A nanobody against a Streptomyces anti-sigma factor antagonist

The target was a Streptomyces anti-sigma factor antagonist: MVMSDEWRNRPRTRVVGRTVVVELHGEIDMLTAPGISDHLDSLTTAPETDMVIDLQHVEFIDCSGLSVLCRTRRRIQERDGRLTLVVTNPYIIRTLRFAGLMGAFDVVDSDPTTPT

The starting nanobody was: EVQVVESGGGLVQPGGSLRLSCAASGFTFGTSKLSIGWYRQAPGNQHERVAIISFNGVTAYPDSVKGRFTISRDNAKNTGYLQMNSLKSEDTAVYYCATAPLGRDWSGGAYWGQGTQVTVSS

In silico complex, binder last:
């Protein structure tokens, strides 16, 4: 057990219709990324998975966190699913852009599964 | 393979300073696409992030060390440094360096060193 069930900002996961929504919090870095990756892998085994990863409460993401997002995108794409990122923090947006990843993801500024 | 080695730990009095070094080797990733971080663990506590520097030079610090610790990096050498000033007894811990390249397929965790002891004591 690496950084399993005991980290303070454990992902929150819910299902809305056909979509799995995973809400991440705090810092996604070399300490937290392995546990987050295991969690996301467990949710992306089925074909045609639709997933929303909500980054609105994420304060920081480093290369390890970006790599986890890339892995999850690849797993979903290989299974003909859809991945959406919810990002409002300008720092996270700039980090994605500097990494050359803005075009790799469907990025929106509000959770598409939340009723208006 | 990839290796991460910390150095620079030791015994210092409160108010003193230390500089830790983190040398990473054994990979040929682009030199600008590597995050380097310092983490610490005191006995009985969970690991705590104390500094991280991203591939684009952006740094982050928790409030407990902000203003006292400064992370820097030499991108050509994939080497990180942690300058620790105004040290307090609560900074006593094993300090670990970690490094993670940006990968398109997450195939493993970060690369962690074995740690270097920092002791702040009268």
């Amino acid at each position: 057990m690496v950084m399993s069930d005991e980290w303070r900002n454990r992902p929150r996961t819910r299902v809305v219709g056909r979509t799995v929504v995973v809400e991440l919090h705090g810092e996604i870095d070399m300490l937290t990324a392995p546990g987050i990756s295991d969690h996301l892998d467990s949710l992306t085994t089925a074909p045609e998975t639709d997933m929303v990863i909500d980054l609105q409460h994420v304060e920081f993401i480093d290369c390890s966190g970006l790599s986890v997002l890339c892995r999850t995108r690849r797993r979903i794409q290989e299974r003909d699913g859809r991945l959406t990122l919810v990002v409002t923090n300008p720092y996270i947006i700039r980090t994605l852009r500097f990494a050359g990843l803005m075009g790799a993801f469907d990025v929106v500024d509000s959770d598409p599964t939340t009723p208006t | 393979e990839v290796q991460v080695v910390e150095s620079g730990g030791g015994l210092v009095q409160p108010g003193g300073s230390l500089r830790l070094s983190c040398a990473a080797s054994g990979f040929t990733f682009g030199t600008s696409k590597l995050s380097i971080g310092w983490y610490r663990q005191a006995p009985g506590n969970q690991h705590e992030r104390v500094a991280i520097i991203s591939f684009n030079g952006v740094t982050a610090y928790p409030d407990s060390v902000k203003g006292r610790f400064t992370i820097s990096r030499d991108n050509a050498k994939n080497t990180g440094y942690l300058q620790m000033n105004s040290l307090k007894s609560e900074d006593t811990a094993v300090y670990y360096c970690a490094t993670a390249p940006l990968g398109r397929d997450w195939s493993g965790g970060a690369y962690w060193g074995q740690g270097t002891q920092v002791t702040v004591s009268s």

The site ran from the target's loop residues E27, D29, M30, L31, F60 and D62 onto the helices bearing C63 to R74 and Y91 to A99. The binder's framework covered the first loop, CDR1 sat against target D62 and C63, CDR2 reached target F98, and CDR3 followed the C63 helix. Numbering is sequential along each chain, not by an antibody scheme. All structures and outcomes were computed by comparing predicted complexes, and none was measured.

For the G37->I mutant, predicted binding shrank sharply. This CDR1 glycine had only grazed target M30, and with isoleucine the binder could not be placed reliably. There may have been no room for a branched side chain. The starting design remained the baseline, the best design so far.

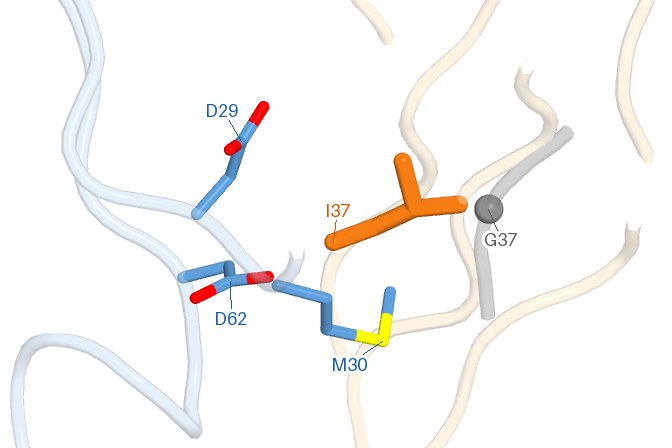
G37->I overlaid on the baseline pose, with the old residue gray, the new one orange, and target D29, M30 and D62 blue. Only one of the repeated predictions is pictured each time, with dashes for its possible hydrogen bonds; the description keeps to bonds found in a majority of the models.

When the binder took on K33->L, S35->N and N56->F, its modelled engagement was impaired. In CDR1, K33 had been marginal, while S35 lay against target D62 and hydrogen-bonded to the C63 backbone. N56 in CDR2 had rested on target F98. The mutant had no trustworthy pose, and no single swap could be blamed.

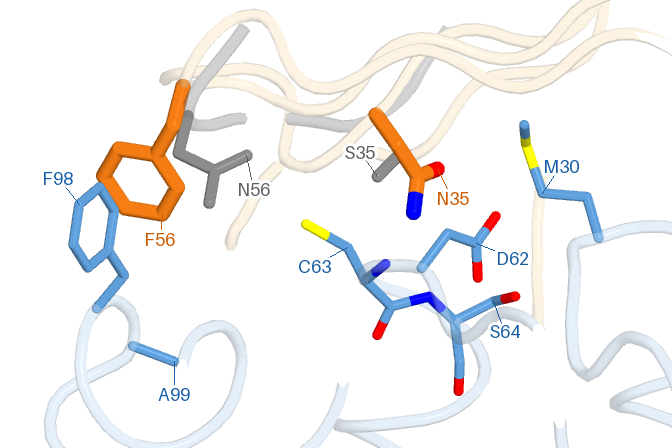
S35->N and N56->F overlaid on the baseline pose, near target D62, C63 and F98.

S35->D with F55->L seemed strongly unfavorable to predicted binding, and gave no clear pose. Aspartate would put a negative charge beside target D62, while leucine would offer less surface to target C63, F98 and A99 than the CDR2 phenylalanine had. Either could have hurt.

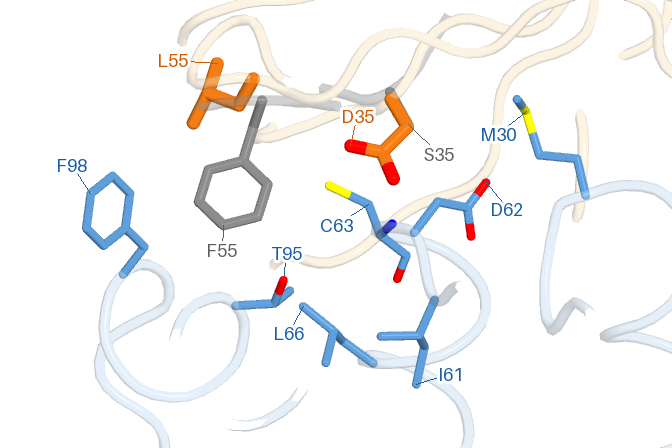
S35->D and F55->L overlaid on the baseline pose, near target D62, C63 and F98.

Under A98->I and G103->L, both in CDR3, computed affinity moved downward. Binder A98 had touched target M30, and the G103 backbone had hydrogen-bonded to target S67. Added bulk may have disturbed either close approach, but the pose was too uncertain to tell.

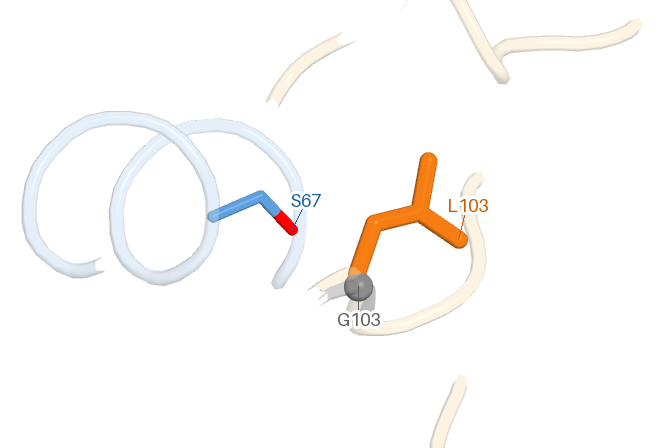
G103->L beside target S67.

For S35->M alone, predicted binding fell steeply, leaving no dependable pose. A small serine can approach the target's C63 backbone and hydrogen-bond to it. Methionine lacks the hydroxyl and was probably too long for the space.

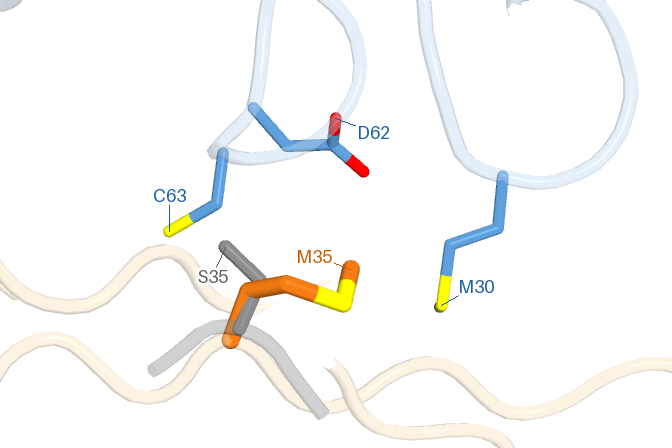
S35->M beside target M30, D62 and C63.

With S35->R and D105->P, modelled engagement was badly impaired. Arginine might have paired with target D62, but its bulk presumably fitted poorly, and proline removed the charge behind a CDR3 salt bridge to target R74. No convincing complex emerged.

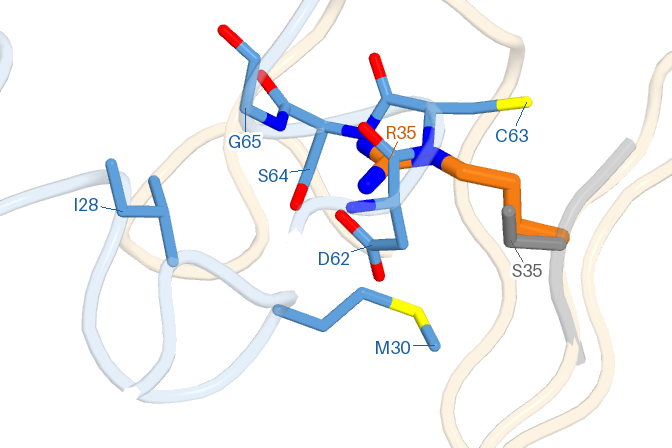
S35->R overlaid on the baseline pose, near target M30, D62 and C63.

D105->Q appeared inconsequential for predicted binding and was not kept. The bridge to target R74 disappeared and glutamine found no lasting partner, while binder F55 picked up target L66 and T95. Either the bridge was worth little, as is common for exposed ion pairs, or the new packing compensated.

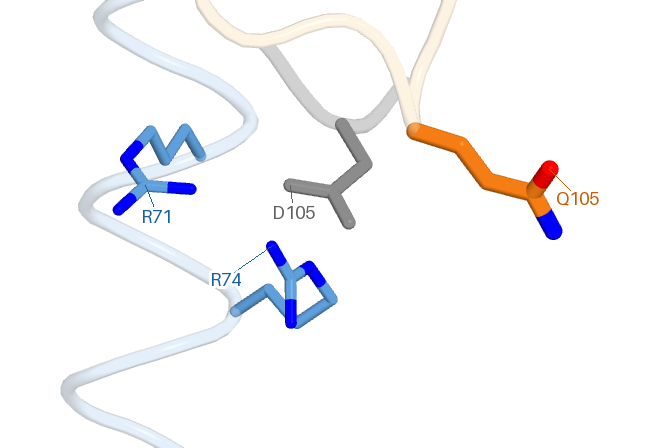
D105->Q beside target R71 and R74.

Under W106->L and A110->I, computed affinity moved upward, and this CDR3 pair entered the baseline. W106 had lain on target S64 and S67, with a backbone hydrogen bond to R71, whereas leucine met target C70 and L101. I110 kept alanine's contact with target M30 and also reached P34 and S64, and binder I52 gained target D29. Better hydrophobic coverage was a plausible cause, though neither swap was tested alone.

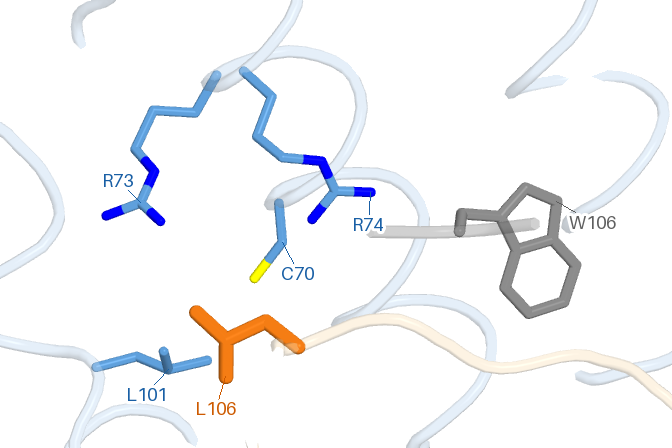
W106->L near target C70 and L101, with the earlier binder overlaid on the mutant's pose.

For the F55->M and A98->I mutant, predicted binding shrank greatly, and its placement was unresolved. Binder F55 had covered target C63, L66, F98 and A99, a patch that may prefer a rigid ring to a flexible chain. Isoleucine may also have crowded target M30.

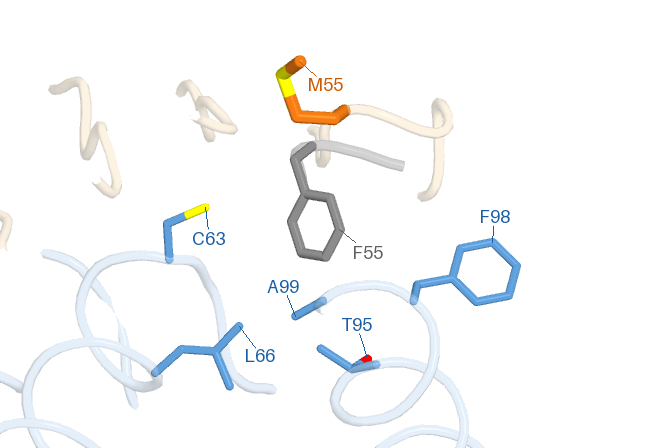
F55->M overlaid on the baseline pose, near target C63, L66 and F98.

When the binder took on V58->Y, its modelled engagement was enhanced, and the swap was kept. In the baseline, this CDR2 valine had no consistent partner. Tyrosine reached target Y91 and hydrogen-bonded to R94, while binder N56 gained a hydrogen bond to target T95. A long aromatic side chain with a polar tip apparently bridged a gap that valine could not.

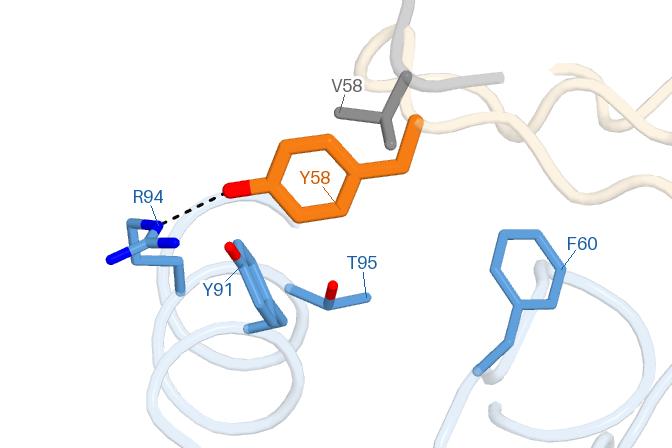
V58->Y beside target Y91, R94 and T95.

Together, F55->W, L102->I and I110->A seemed highly unfavorable to predicted binding. Binder F55 and L102 had shared target C63, L66 and A99, so two swaps reshaped one hydrophobic cluster, while alanine gave up the reach to target P34. Without a credible pose, the contacts could explain no more.

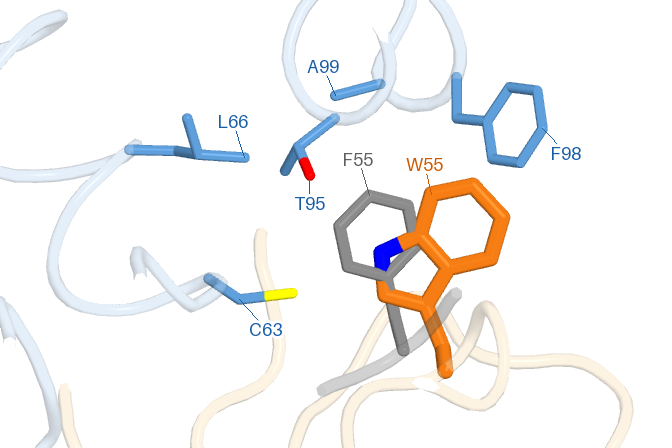
F55->W beside target C63, L66, F98 and A99.

Under G108->P, computed affinity hardly moved, and the baseline stood. The CDR3 glycine had brushed target S67, and proline made no stable contact. The binder's G103 backbone gained a hydrogen bond to target S67 as L106 left target C70, perhaps an even trade.

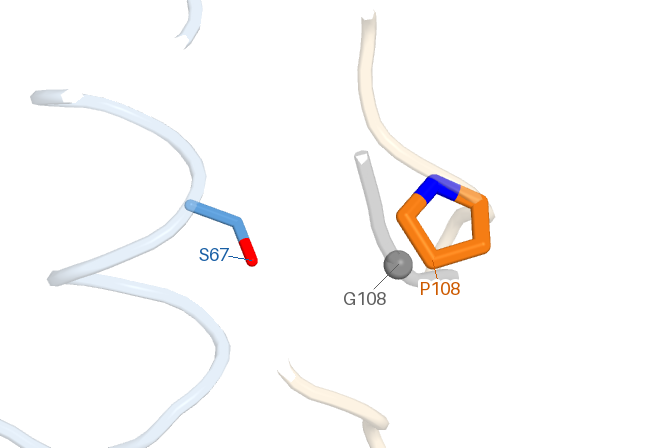
G108->P beside target S67.

For L34->I with A100->T, predicted binding weakened. Binder residue 34 stayed at the fringe of target C63. Threonine in CDR3 kept target M30 and S64 and added C63, so the contacts did not explain the loss.

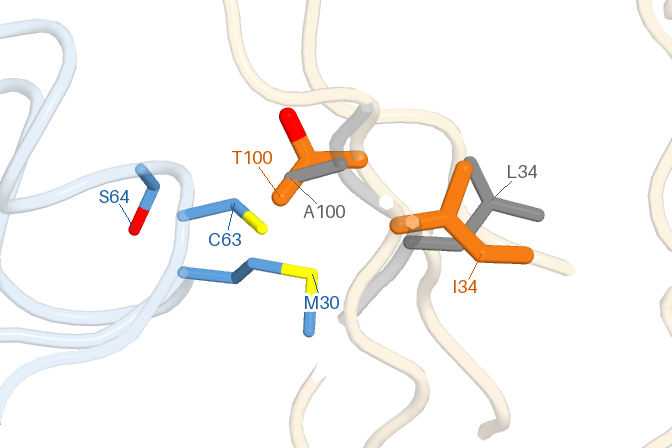
L34->I and A100->T beside target M30, C63 and S64.

Given S35->A, L106->W and I110->A, the binder's expected engagement was severely impaired, with no reliable pose. Two swaps undid the earlier CDR3 pair, which had been touching target C70, M30, P34 and S64. The third removed the hydroxyl that bonded to target C63, and both losses may have counted.

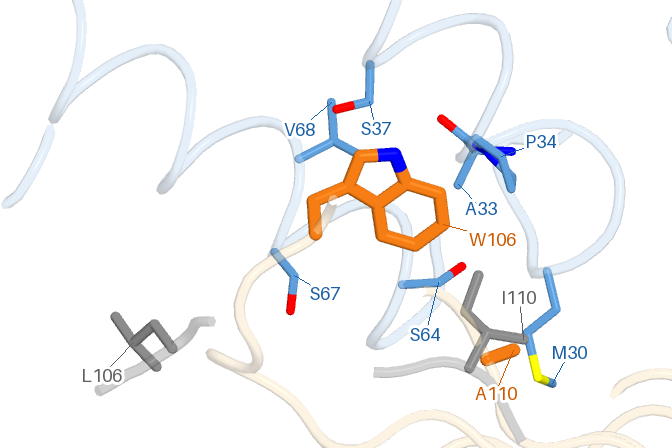
L106->W and I110->A overlaid on the baseline pose, near target M30, P34, S64 and S67.

L34->Y, Y58->I and I110->Y, placed in the baseline, looked very unfavorable to predicted binding. Binder Y34 remained peripheral. I58 still touched target Y91 but could not hydrogen-bond to R94, and Y110 exchanged target M30 for A33. Binder S54 also left target D62, and N56 lost its bond to target T95, suggesting a wider loosening of CDR2.

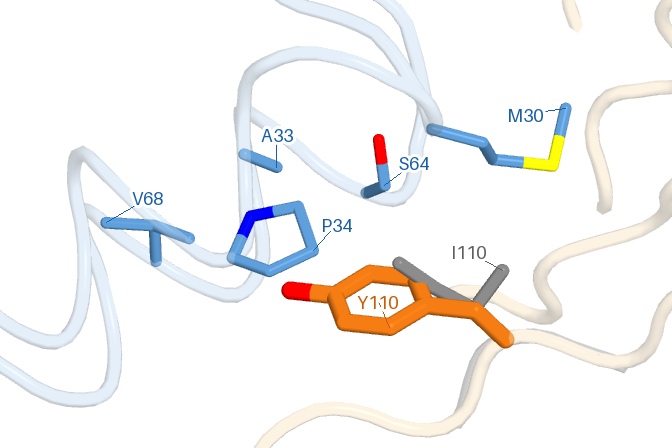
I110->Y beside target M30, A33, P34 and S64.

Under S35->A, Y58->V and L102->I, computed affinity dropped a long way. Each residue kept some packing, but the hydrogen bonds to target C63 and R94 went, as did residue 102's contact with target A99. Binder Y39 lost its bond to target D29, and I52 left target M30 and D62. The remaining packing apparently could not make up the difference.

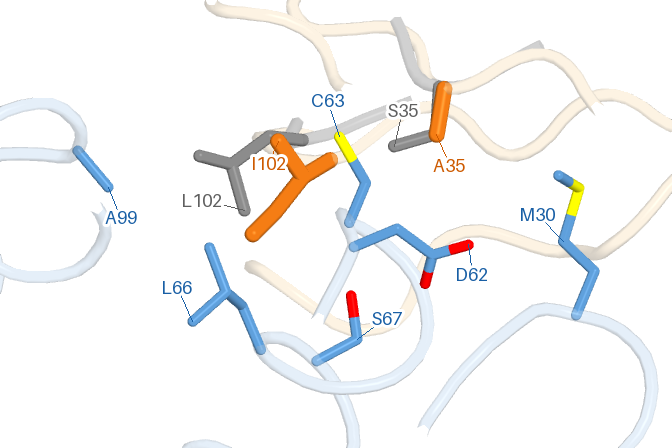
S35->A and L102->I beside target D62, C63, L66 and A99.

For the A60->N, L106->W and G108->P mutant, predicted binding grew, and all three swaps joined the baseline. N60 in CDR2 rested on target F60 as alanine had, W106 gave up target C70 without a steady replacement, and P108 only skimmed target S67. The binder's G103 backbone regained its bond to target S67, but R104 came near the like-charged target R73. Binder Y39 lost its bond to target D29, and I52 left target M30 and D62. These contacts did not account for the gain. Proline may have stiffened the loop, though alone it had been neutral.

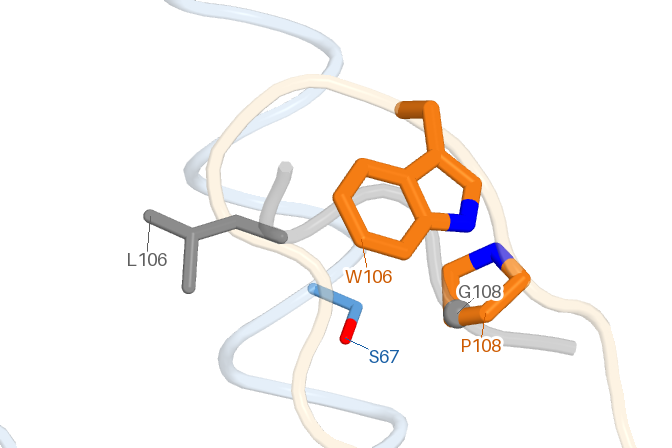
L106->W and G108->P near target S67, with the earlier binder overlaid on the mutant's pose.

When the binder took on Y58->L, D105->Q and I110->H, modelled engagement was greatly impaired. Leucine lost the bond to target R94 and scarcely reached Y91, while histidine kept target M30 and P34 but lost S64. Binder S54 also left target D62. Since D105->Q had been neutral earlier, the other two swaps were likelier causes.

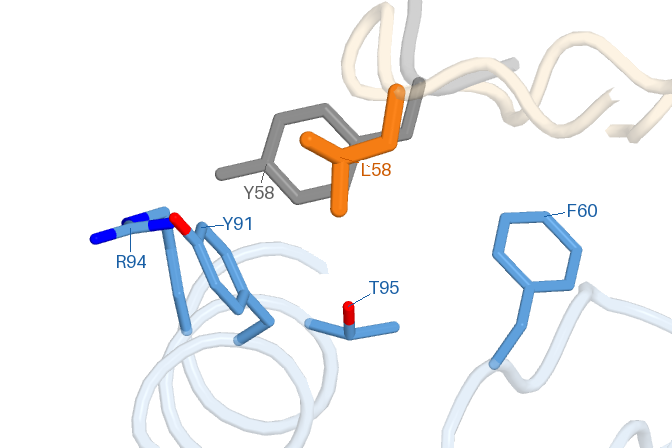
Y58->L beside target F60, Y91, R94 and T95.

S35->P, N56->D and L102->I seemed deeply unfavorable to predicted binding, and the pose was indeterminate. Proline removed the hydroxyl facing target C63, aspartate brought charge toward target F98, and isoleucine changed the branching against target C63 and L66. Any of these could have contributed.

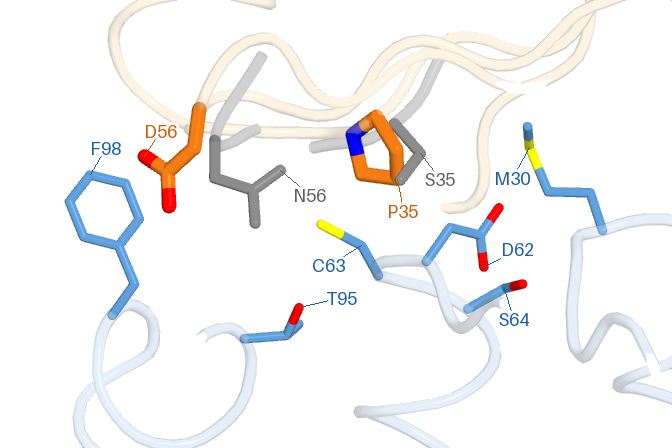
S35->P and N56->D overlaid on the baseline pose, near target D62, C63 and F98.

The best design carried V58->Y, A60->N, G108->P and A110->I, with W106 restored, and was predicted to bind far better than the start: EVQVVESGGGLVQPGGSLRLSCAASGFTFGTSKLSIGWYRQAPGNQHERVAIISFNGYTNYPDSVKGRFTISRDNAKNTGYLQMNSLKSEDTAVYYCATAPLGRDWSPGIYWGQGTQVTVSS

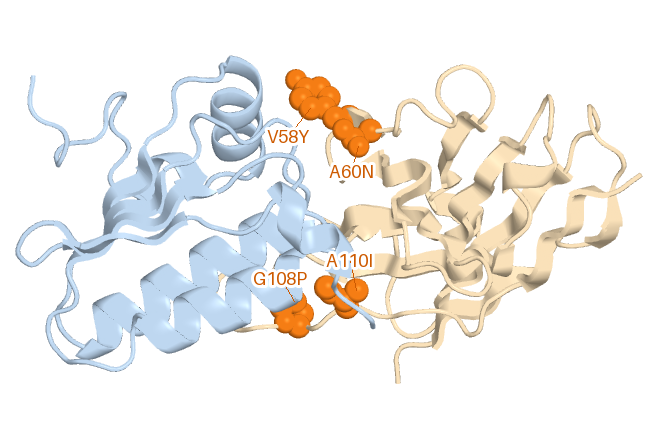
The final complex, with the target pale blue, the binder pale orange and side chains that differ from the start as orange spheres.

Overall, the predictions favored a binder with small residues at the center and larger ones around them. At the center were S35, bonded to the target's C63 backbone, and G37, A98 and A100 near target M30. Around them, F55 and L102 covered the hydrophobic patch at target C63 and L66, I110 spanned target M30 and P34, and Y58 met target Y91 and R94. Framework Y39 and W112 also lay on target M30, and R49 paired with target E27 and D29, though these three were never varied.

Single swaps argued most clearly for tyrosine at binder position 58 and against bulk at 35 or 37, and suggested that the charge at 105 was dispensable. With less certainty, because the swaps came in groups, the predictions also favored keeping the S35 hydroxyl, leaving A98 and A100 small, and not replacing F55, L102 or I110, even with other hydrophobic residues.